# A nanobody on the strands of a DUF3889 protein

The surface covered by this nanobody was mostly a set of β-strands, where hydrophobic side chains lay among polar ones such as glutamine and histidine. It belonged to a DUF3889 domain-containing protein from Bacillaceae. All structures here were modeled, and the effects on binding were estimated from them without experimental testing.

Target sequence: MKKWWISLFASLVIIYGWNLEKVSFSSYSAQAAKTPDFTAAAKKEAVKVYPLSQVIMAKQIFEQTKKDQSLKQYHLTLAEGQRTIQVIVVIHYKTGTKKVHSVQVHEMK

Starting nanobody: QVQLQESGGGLVQPGGSLRLSCAASGSISIPDFMGWYRQPPGKQREWVATISLGGSAGYADSVKGRFAISRDNAKNTVYLQMNDLKPEDTAVYYCNAIAGRSLSWGQGTQVTVSS

Residues are numbered sequentially along each chain, without an antibody numbering scheme. In the starting model, nanobody F33, W47, T50 and S52 met a patch formed by target I61, F62, Q64 and L71. Nanobody Y37, Q44, R45, L103 and W105 met another, formed by target Q86, I88, H106 and M108. The framework thus shared the interface with the three binding loops, CDR1 to CDR3.

Each round made one substitution in the parent sequence, meaning the best design up to that point.

## CDR3 and CDR1

Round 1 made L103P in CDR3, where the leucine had rested against target I88 and H106. The substitution was predicted to destabilize the complex greatly and was dropped. The variant could not be placed reliably on the target. Proline restricts the backbone and lacks an amide hydrogen, so it may have distorted the end of the loop.

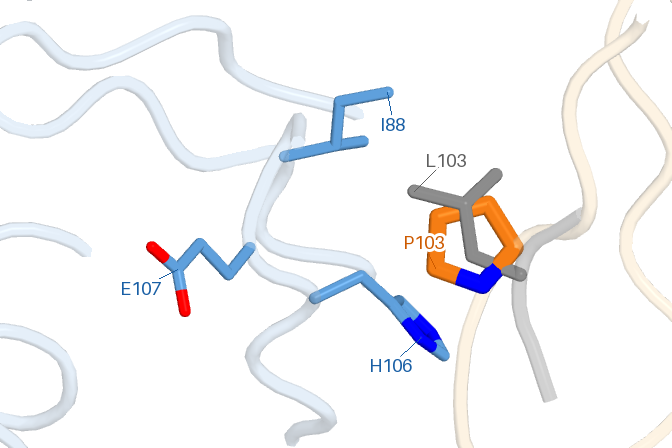
L103P is overlaid on the parent's pose near target I88, H106 and E107, with the old side chain gray, the new one orange and target residues blue. Throughout, dashed lines are the polar contacts of just the one model drawn; the description keeps to bonds found in a majority of the models.

In round 2, I30T changed a CDR1 residue that had no consistent contact with the target. By the model, the variant was about as likely to bind as before, and the parent sequence stayed. Threonine found no steady partner either, suggesting that this side chain lay outside the interface.

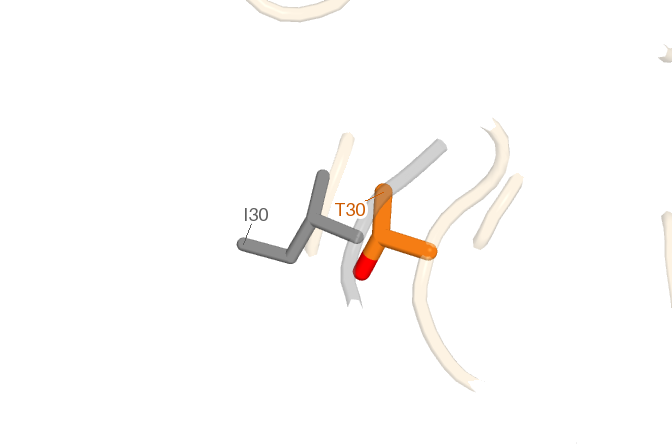
I30T is shown with no target residue close enough to draw.

Round 3 tried R101S in CDR3, replacing an arginine that only brushed target Q104 and H106. This was expected neither to help nor to hurt, and it was not kept. Serine still grazed H106, so the arginine's length and charge apparently contributed little in this parent.

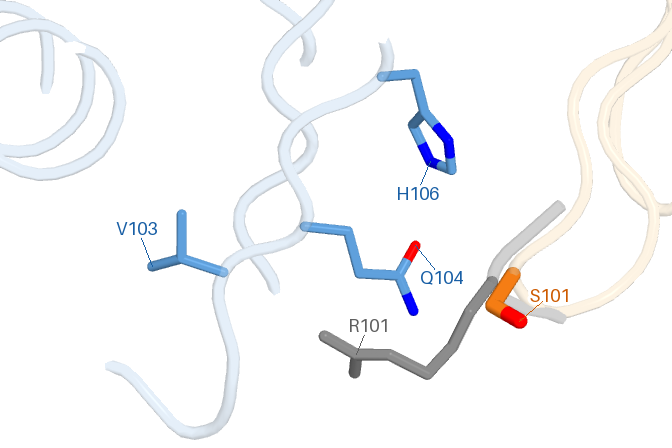
R101S is shown beside target V103, Q104 and H106.

Round 4 brought F33N to CDR1, whose phenylalanine had packed against target F62 and L71. The variant was expected to be a weaker binder and was set aside. Its position on the target was uncertain, but a small polar amide would plausibly cover those hydrophobic side chains less well than an aromatic ring.

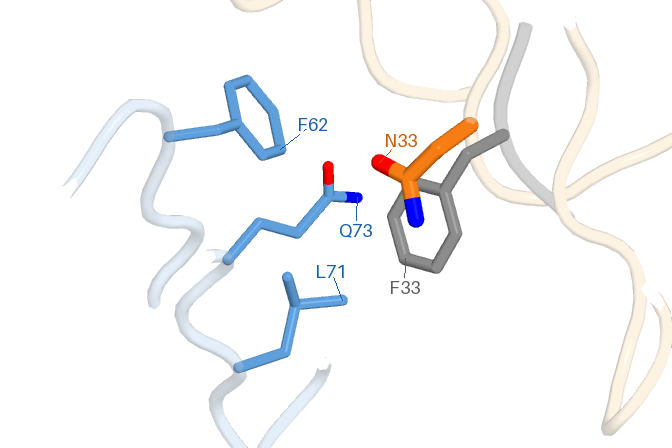
F33N appears with target F62, L71 and Q73.

In round 5, L103H put a histidine in place of the leucine lying against target I88 and H106. The model rated the variant less likely to bind, and leucine stayed. No dependable arrangement emerged. The rigid, polar ring may have fitted poorly beside the target's own histidine.

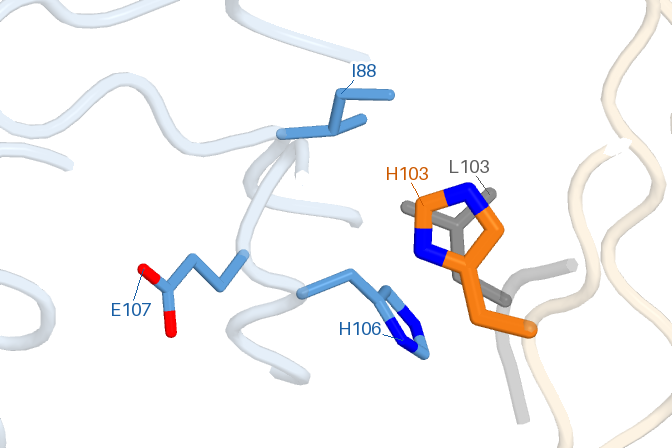
L103H is drawn next to target I88, H106 and E107.

## The loops facing target F62 and H106

Round 6 made G58R in CDR2, at a glycine in light contact with target F62. The substitution was expected to hurt badly and was discarded. The model found no convincing placement for the variant. A faint contact need not mean spare room: glycine may have allowed a close approach that a long, charged side chain blocked.

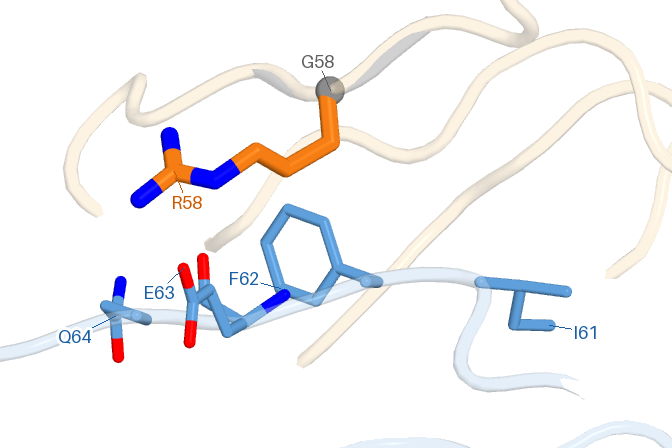
G58R is overlaid on the parent's pose beside target I61, F62, E63 and Q64.

Round 7 made I98F in CDR3, where isoleucine had only skimmed target Q73, V90 and H106. The substitution was predicted to stabilize the complex, and it entered the parent sequence. F98 packed against target I88, V90 and H106, probably because the larger ring reached a hydrophobic surface that isoleucine could not cover. Hydrogen bonds also appeared elsewhere, from nanobody Q44 to target T77 and from the backbone of nanobody R45 to target Q86, hinting that the framework had settled a little differently.

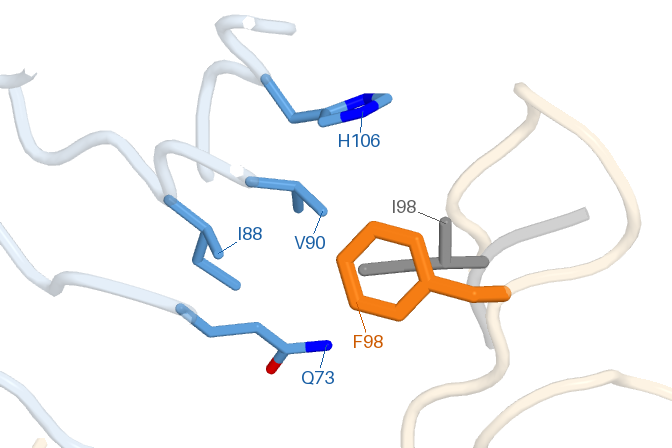
I98F is shown among target Q73, I88, V90 and H106.

In round 8, S52M replaced the CDR2 serine that hydrogen-bonded to target Q64. Compared with the new parent, the variant was far less likely to bind, by the model, and was dropped. Its contacts could not be assigned with confidence. Methionine lacks the hydroxyl and takes more space, and either difference could have been responsible.

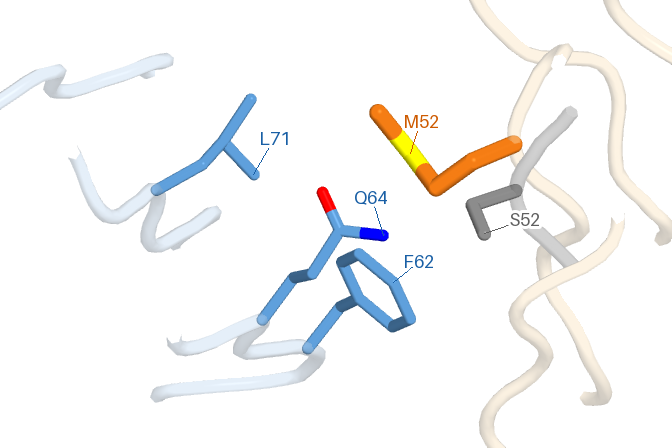
S52M appears beside target F62, Q64 and L71.

Round 9 tested R101H in CDR3, where the arginine now lay against target Q104. The result was expected to be a much weaker binder, so arginine remained. With no reliable pose, the contacts did not explain the loss. Serine had been tolerated in the earlier parent, so either histidine itself fitted badly or the arginine mattered more after I98F.

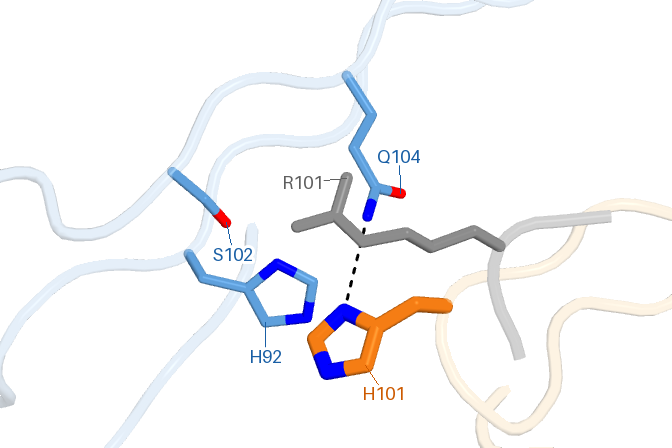
R101H is drawn with target H92, S102 and Q104.

## CDR2 and the strand carrying target F62

Round 10 introduced T50M at a CDR2 threonine that sat against target F62. A large destabilization of the complex was predicted, and the substitution was rejected. The nanobody no longer had a well-defined position. Although methionine often pairs well with aromatic rings, its long nonpolar chain may have been unsuited to a site that also bordered the polar target Q73.

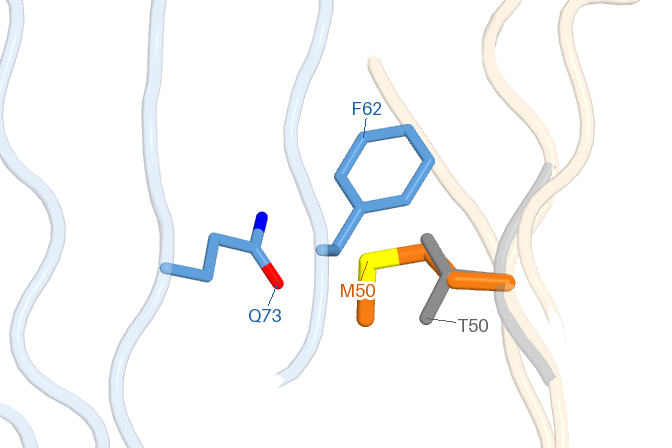
T50M is overlaid on the parent's pose near target F62 and Q73.

Round 11 introduced S56H at a CDR2 serine that just reached target F62 and Q64. This variant was expected to be a stronger binder and became the parent sequence, now carrying I98F and S56H. The histidine packed against both residues and hydrogen-bonded to the backbone of target E63. Its ring probably suited the strand by offering both a flat packing surface and a nitrogen within reach of the main chain.

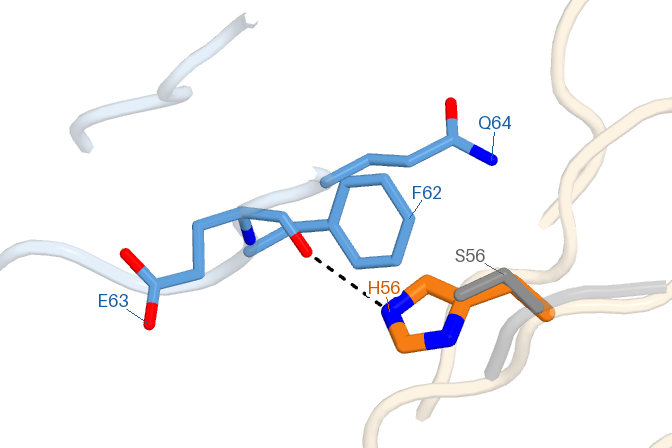
S56H is shown alongside target F62, E63 and Q64.

In round 12, T50D put aspartate in place of the threonine touching target F62. By the model, binding became far less likely, and threonine was retained. No trustworthy pose was found. Burying a carboxylate against an aromatic ring would strip away its water with little compensation, which may account for the loss.

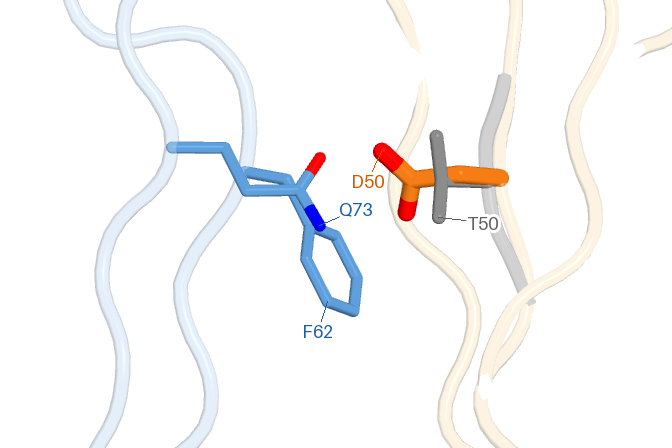
T50D is laid onto the parent's pose with target F62 and Q73.

Round 13 made S52R, again at the serine bonded to target Q64. It was predicted to destabilize the complex severely and was not carried forward. The variant's placement was unresolved. Arginine donates hydrogen bonds readily, so the likely trouble was its size or charge where a short hydroxyl had fitted.

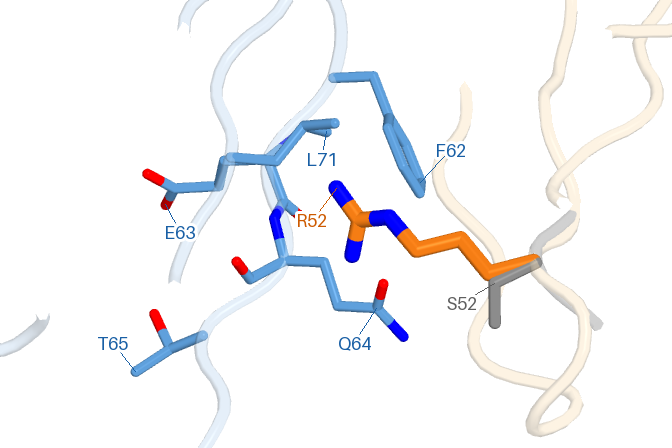
S52R is overlaid on the parent's pose among target F62, E63, Q64, T65 and L71.

## Inner contacts of CDR3 and CDR2

Round 14 tried F98T, exchanging the CDR3 ring that covered target I88, V90 and H106. The variant was expected to be a far weaker binder, and F98 stayed. The model could not settle on a binding geometry. Threonine was presumably too short and polar to cover the patch, in keeping with the light contact made earlier by isoleucine.

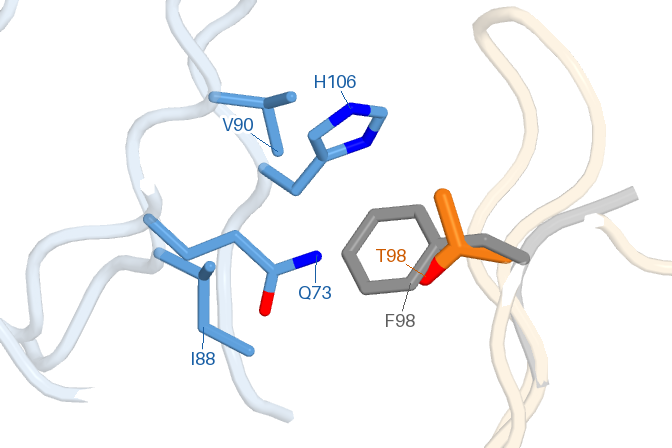
F98T is laid onto the parent's pose near target Q73, I88, V90 and H106.

In round 15, S52F placed an aromatic ring at the CDR2 serine that partnered target Q64. This was expected to hurt greatly, and the parent sequence was unchanged. No reliable interface was obtained. Methionine, arginine and phenylalanine differ in chemistry but are all much larger than serine, which suggested a tight site favoring a short hydrogen-bonding group.

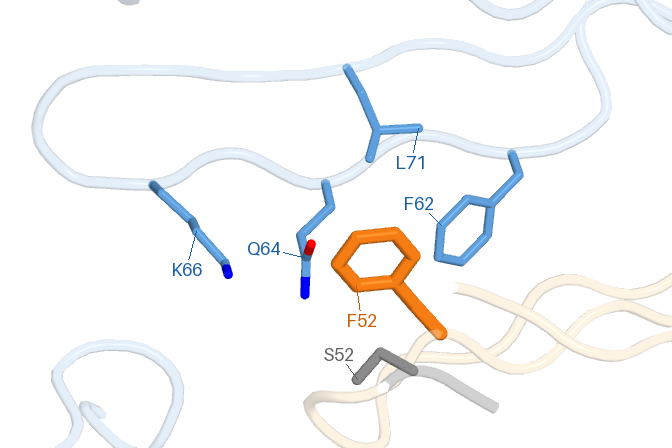
S52F appears with target F62, Q64, K66 and L71.

Round 16 made T50Q at the threonine resting on target F62. The predicted stability of the complex was about the same, so threonine stayed. Glutamine preserved the F62 contact and added a hydrogen bond to target Q73. Since glutamine is about as long as methionine, size alone could not explain this position, and neutral polarity seemed the better guide. The new bond may only have repaid the cost of removing water from the amide.

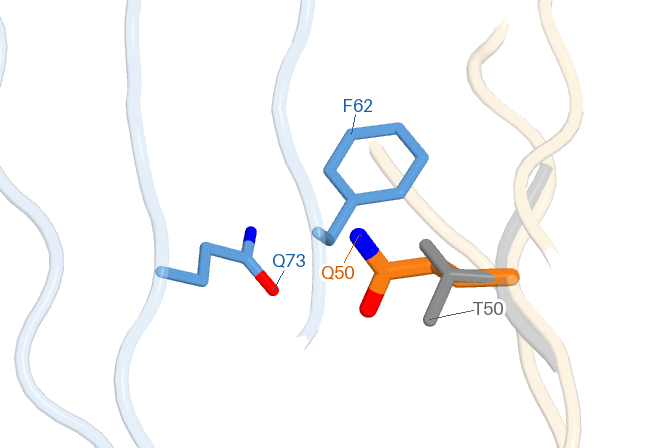
T50Q is drawn beside target F62 and Q73.

## CDR3 around target H106

Round 17 made L103S, at a leucine that in this parent packed only against target H106. The variant was more likely to bind, by the model, and L103S joined I98F and S56H in the parent sequence. Serine stayed against H106 and also hydrogen-bonded to it. Elsewhere, nanobody Y37 gained contact with target I61, and nanobody W105 formed a hydrogen bond to the backbone of target E107. A small hydroxyl may have allowed a closer fit than leucine, proline or histidine, although the last two were tested in the starting sequence.

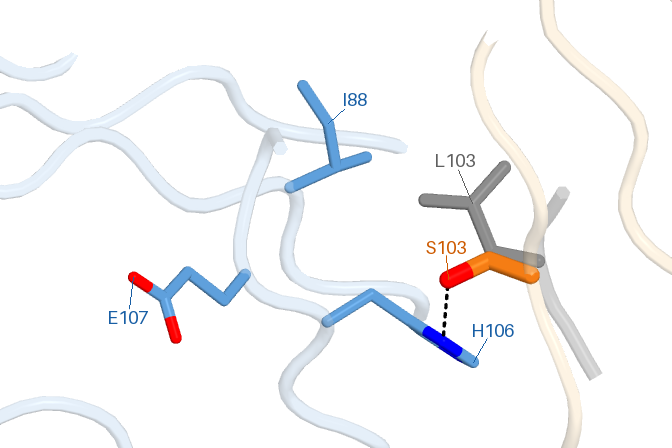
L103S is shown next to target I88, H106 and E107.

In round 18, F98R replaced the phenylalanine lying on target I88, V90 and H106. The substitution was predicted to destabilize the complex strongly and was discarded. The variant had no dependable pose. Arginine had the reach that threonine lacked, but it would probably have pressed a charge onto a largely hydrophobic surface.

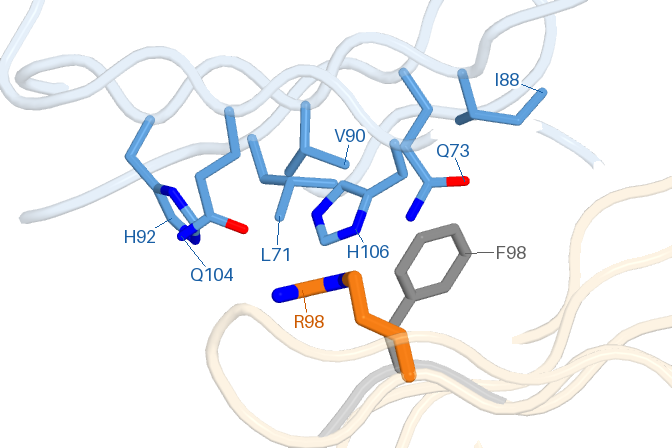
F98R is overlaid on the parent's pose among target residues including Q73, I88, V90 and H106.

Round 19 tested S102Y at a CDR3 serine that grazed target H106. The variant was expected to bind about as well as its parent and was not adopted. Tyrosine made the same glancing contact, suggesting that its added bulk pointed mostly away from the target.

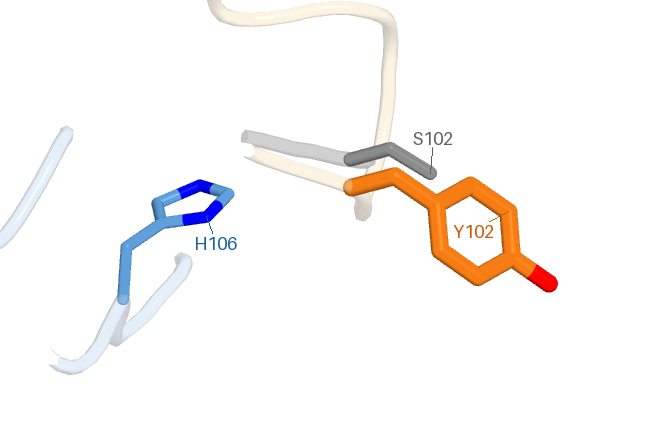
S102Y appears beside target H106.

## The whole interface

The best design carried S56H, I98F and L103S. It was expected to be a much stronger binder than the starting nanobody, and its interface was modeled with confidence.

Final nanobody: QVQLQESGGGLVQPGGSLRLSCAASGSISIPDFMGWYRQPPGKQREWVATISLGGHAGYADSVKGRFAISRDNAKNTVYLQMNDLKPEDTAVYYCNAFAGRSSSWGQGTQVTVSS

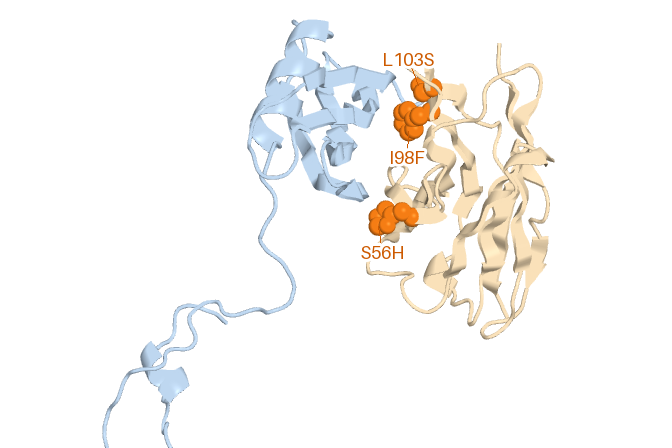
The final complex is shown with the target pale blue, the nanobody pale orange and the side chains from S56H, I98F and L103S as orange spheres.

Around target F62, the predictions favored an aromatic ring at nanobody position 33 and a neutral polar residue, threonine or glutamine, at 50. They also favored a small serine at 52 to bond with target Q64, and a histidine at 56 to reach the target backbone. Around target I88, V90 and H106, they favored a hydrophobic aromatic ring at nanobody position 98 and a small hydroxyl at 103.

The framework completed the modeled interface. Nanobody Y37, W47 and W105 together covered target I61, F62, I88 and M108, while nanobody Q44, R45 and W105 hydrogen-bonded to target T77 and the backbones of K109 and E107, respectively. These positions were never varied, so their preferences remained unknown. The substitutions tried at nanobody positions 30 and 102 made little predicted difference.

In the nanobody, the predictions argued against bulk at 52, arginine at 58, methionine or aspartate at 50, histidine at 101, and proline or histidine at 103. They also disfavored trading the rings at 33 and 98 for polar side chains. Overall, they favored rings over the target's hydrophobic patches and small, neutral hydrogen-bonding groups where space appeared tight.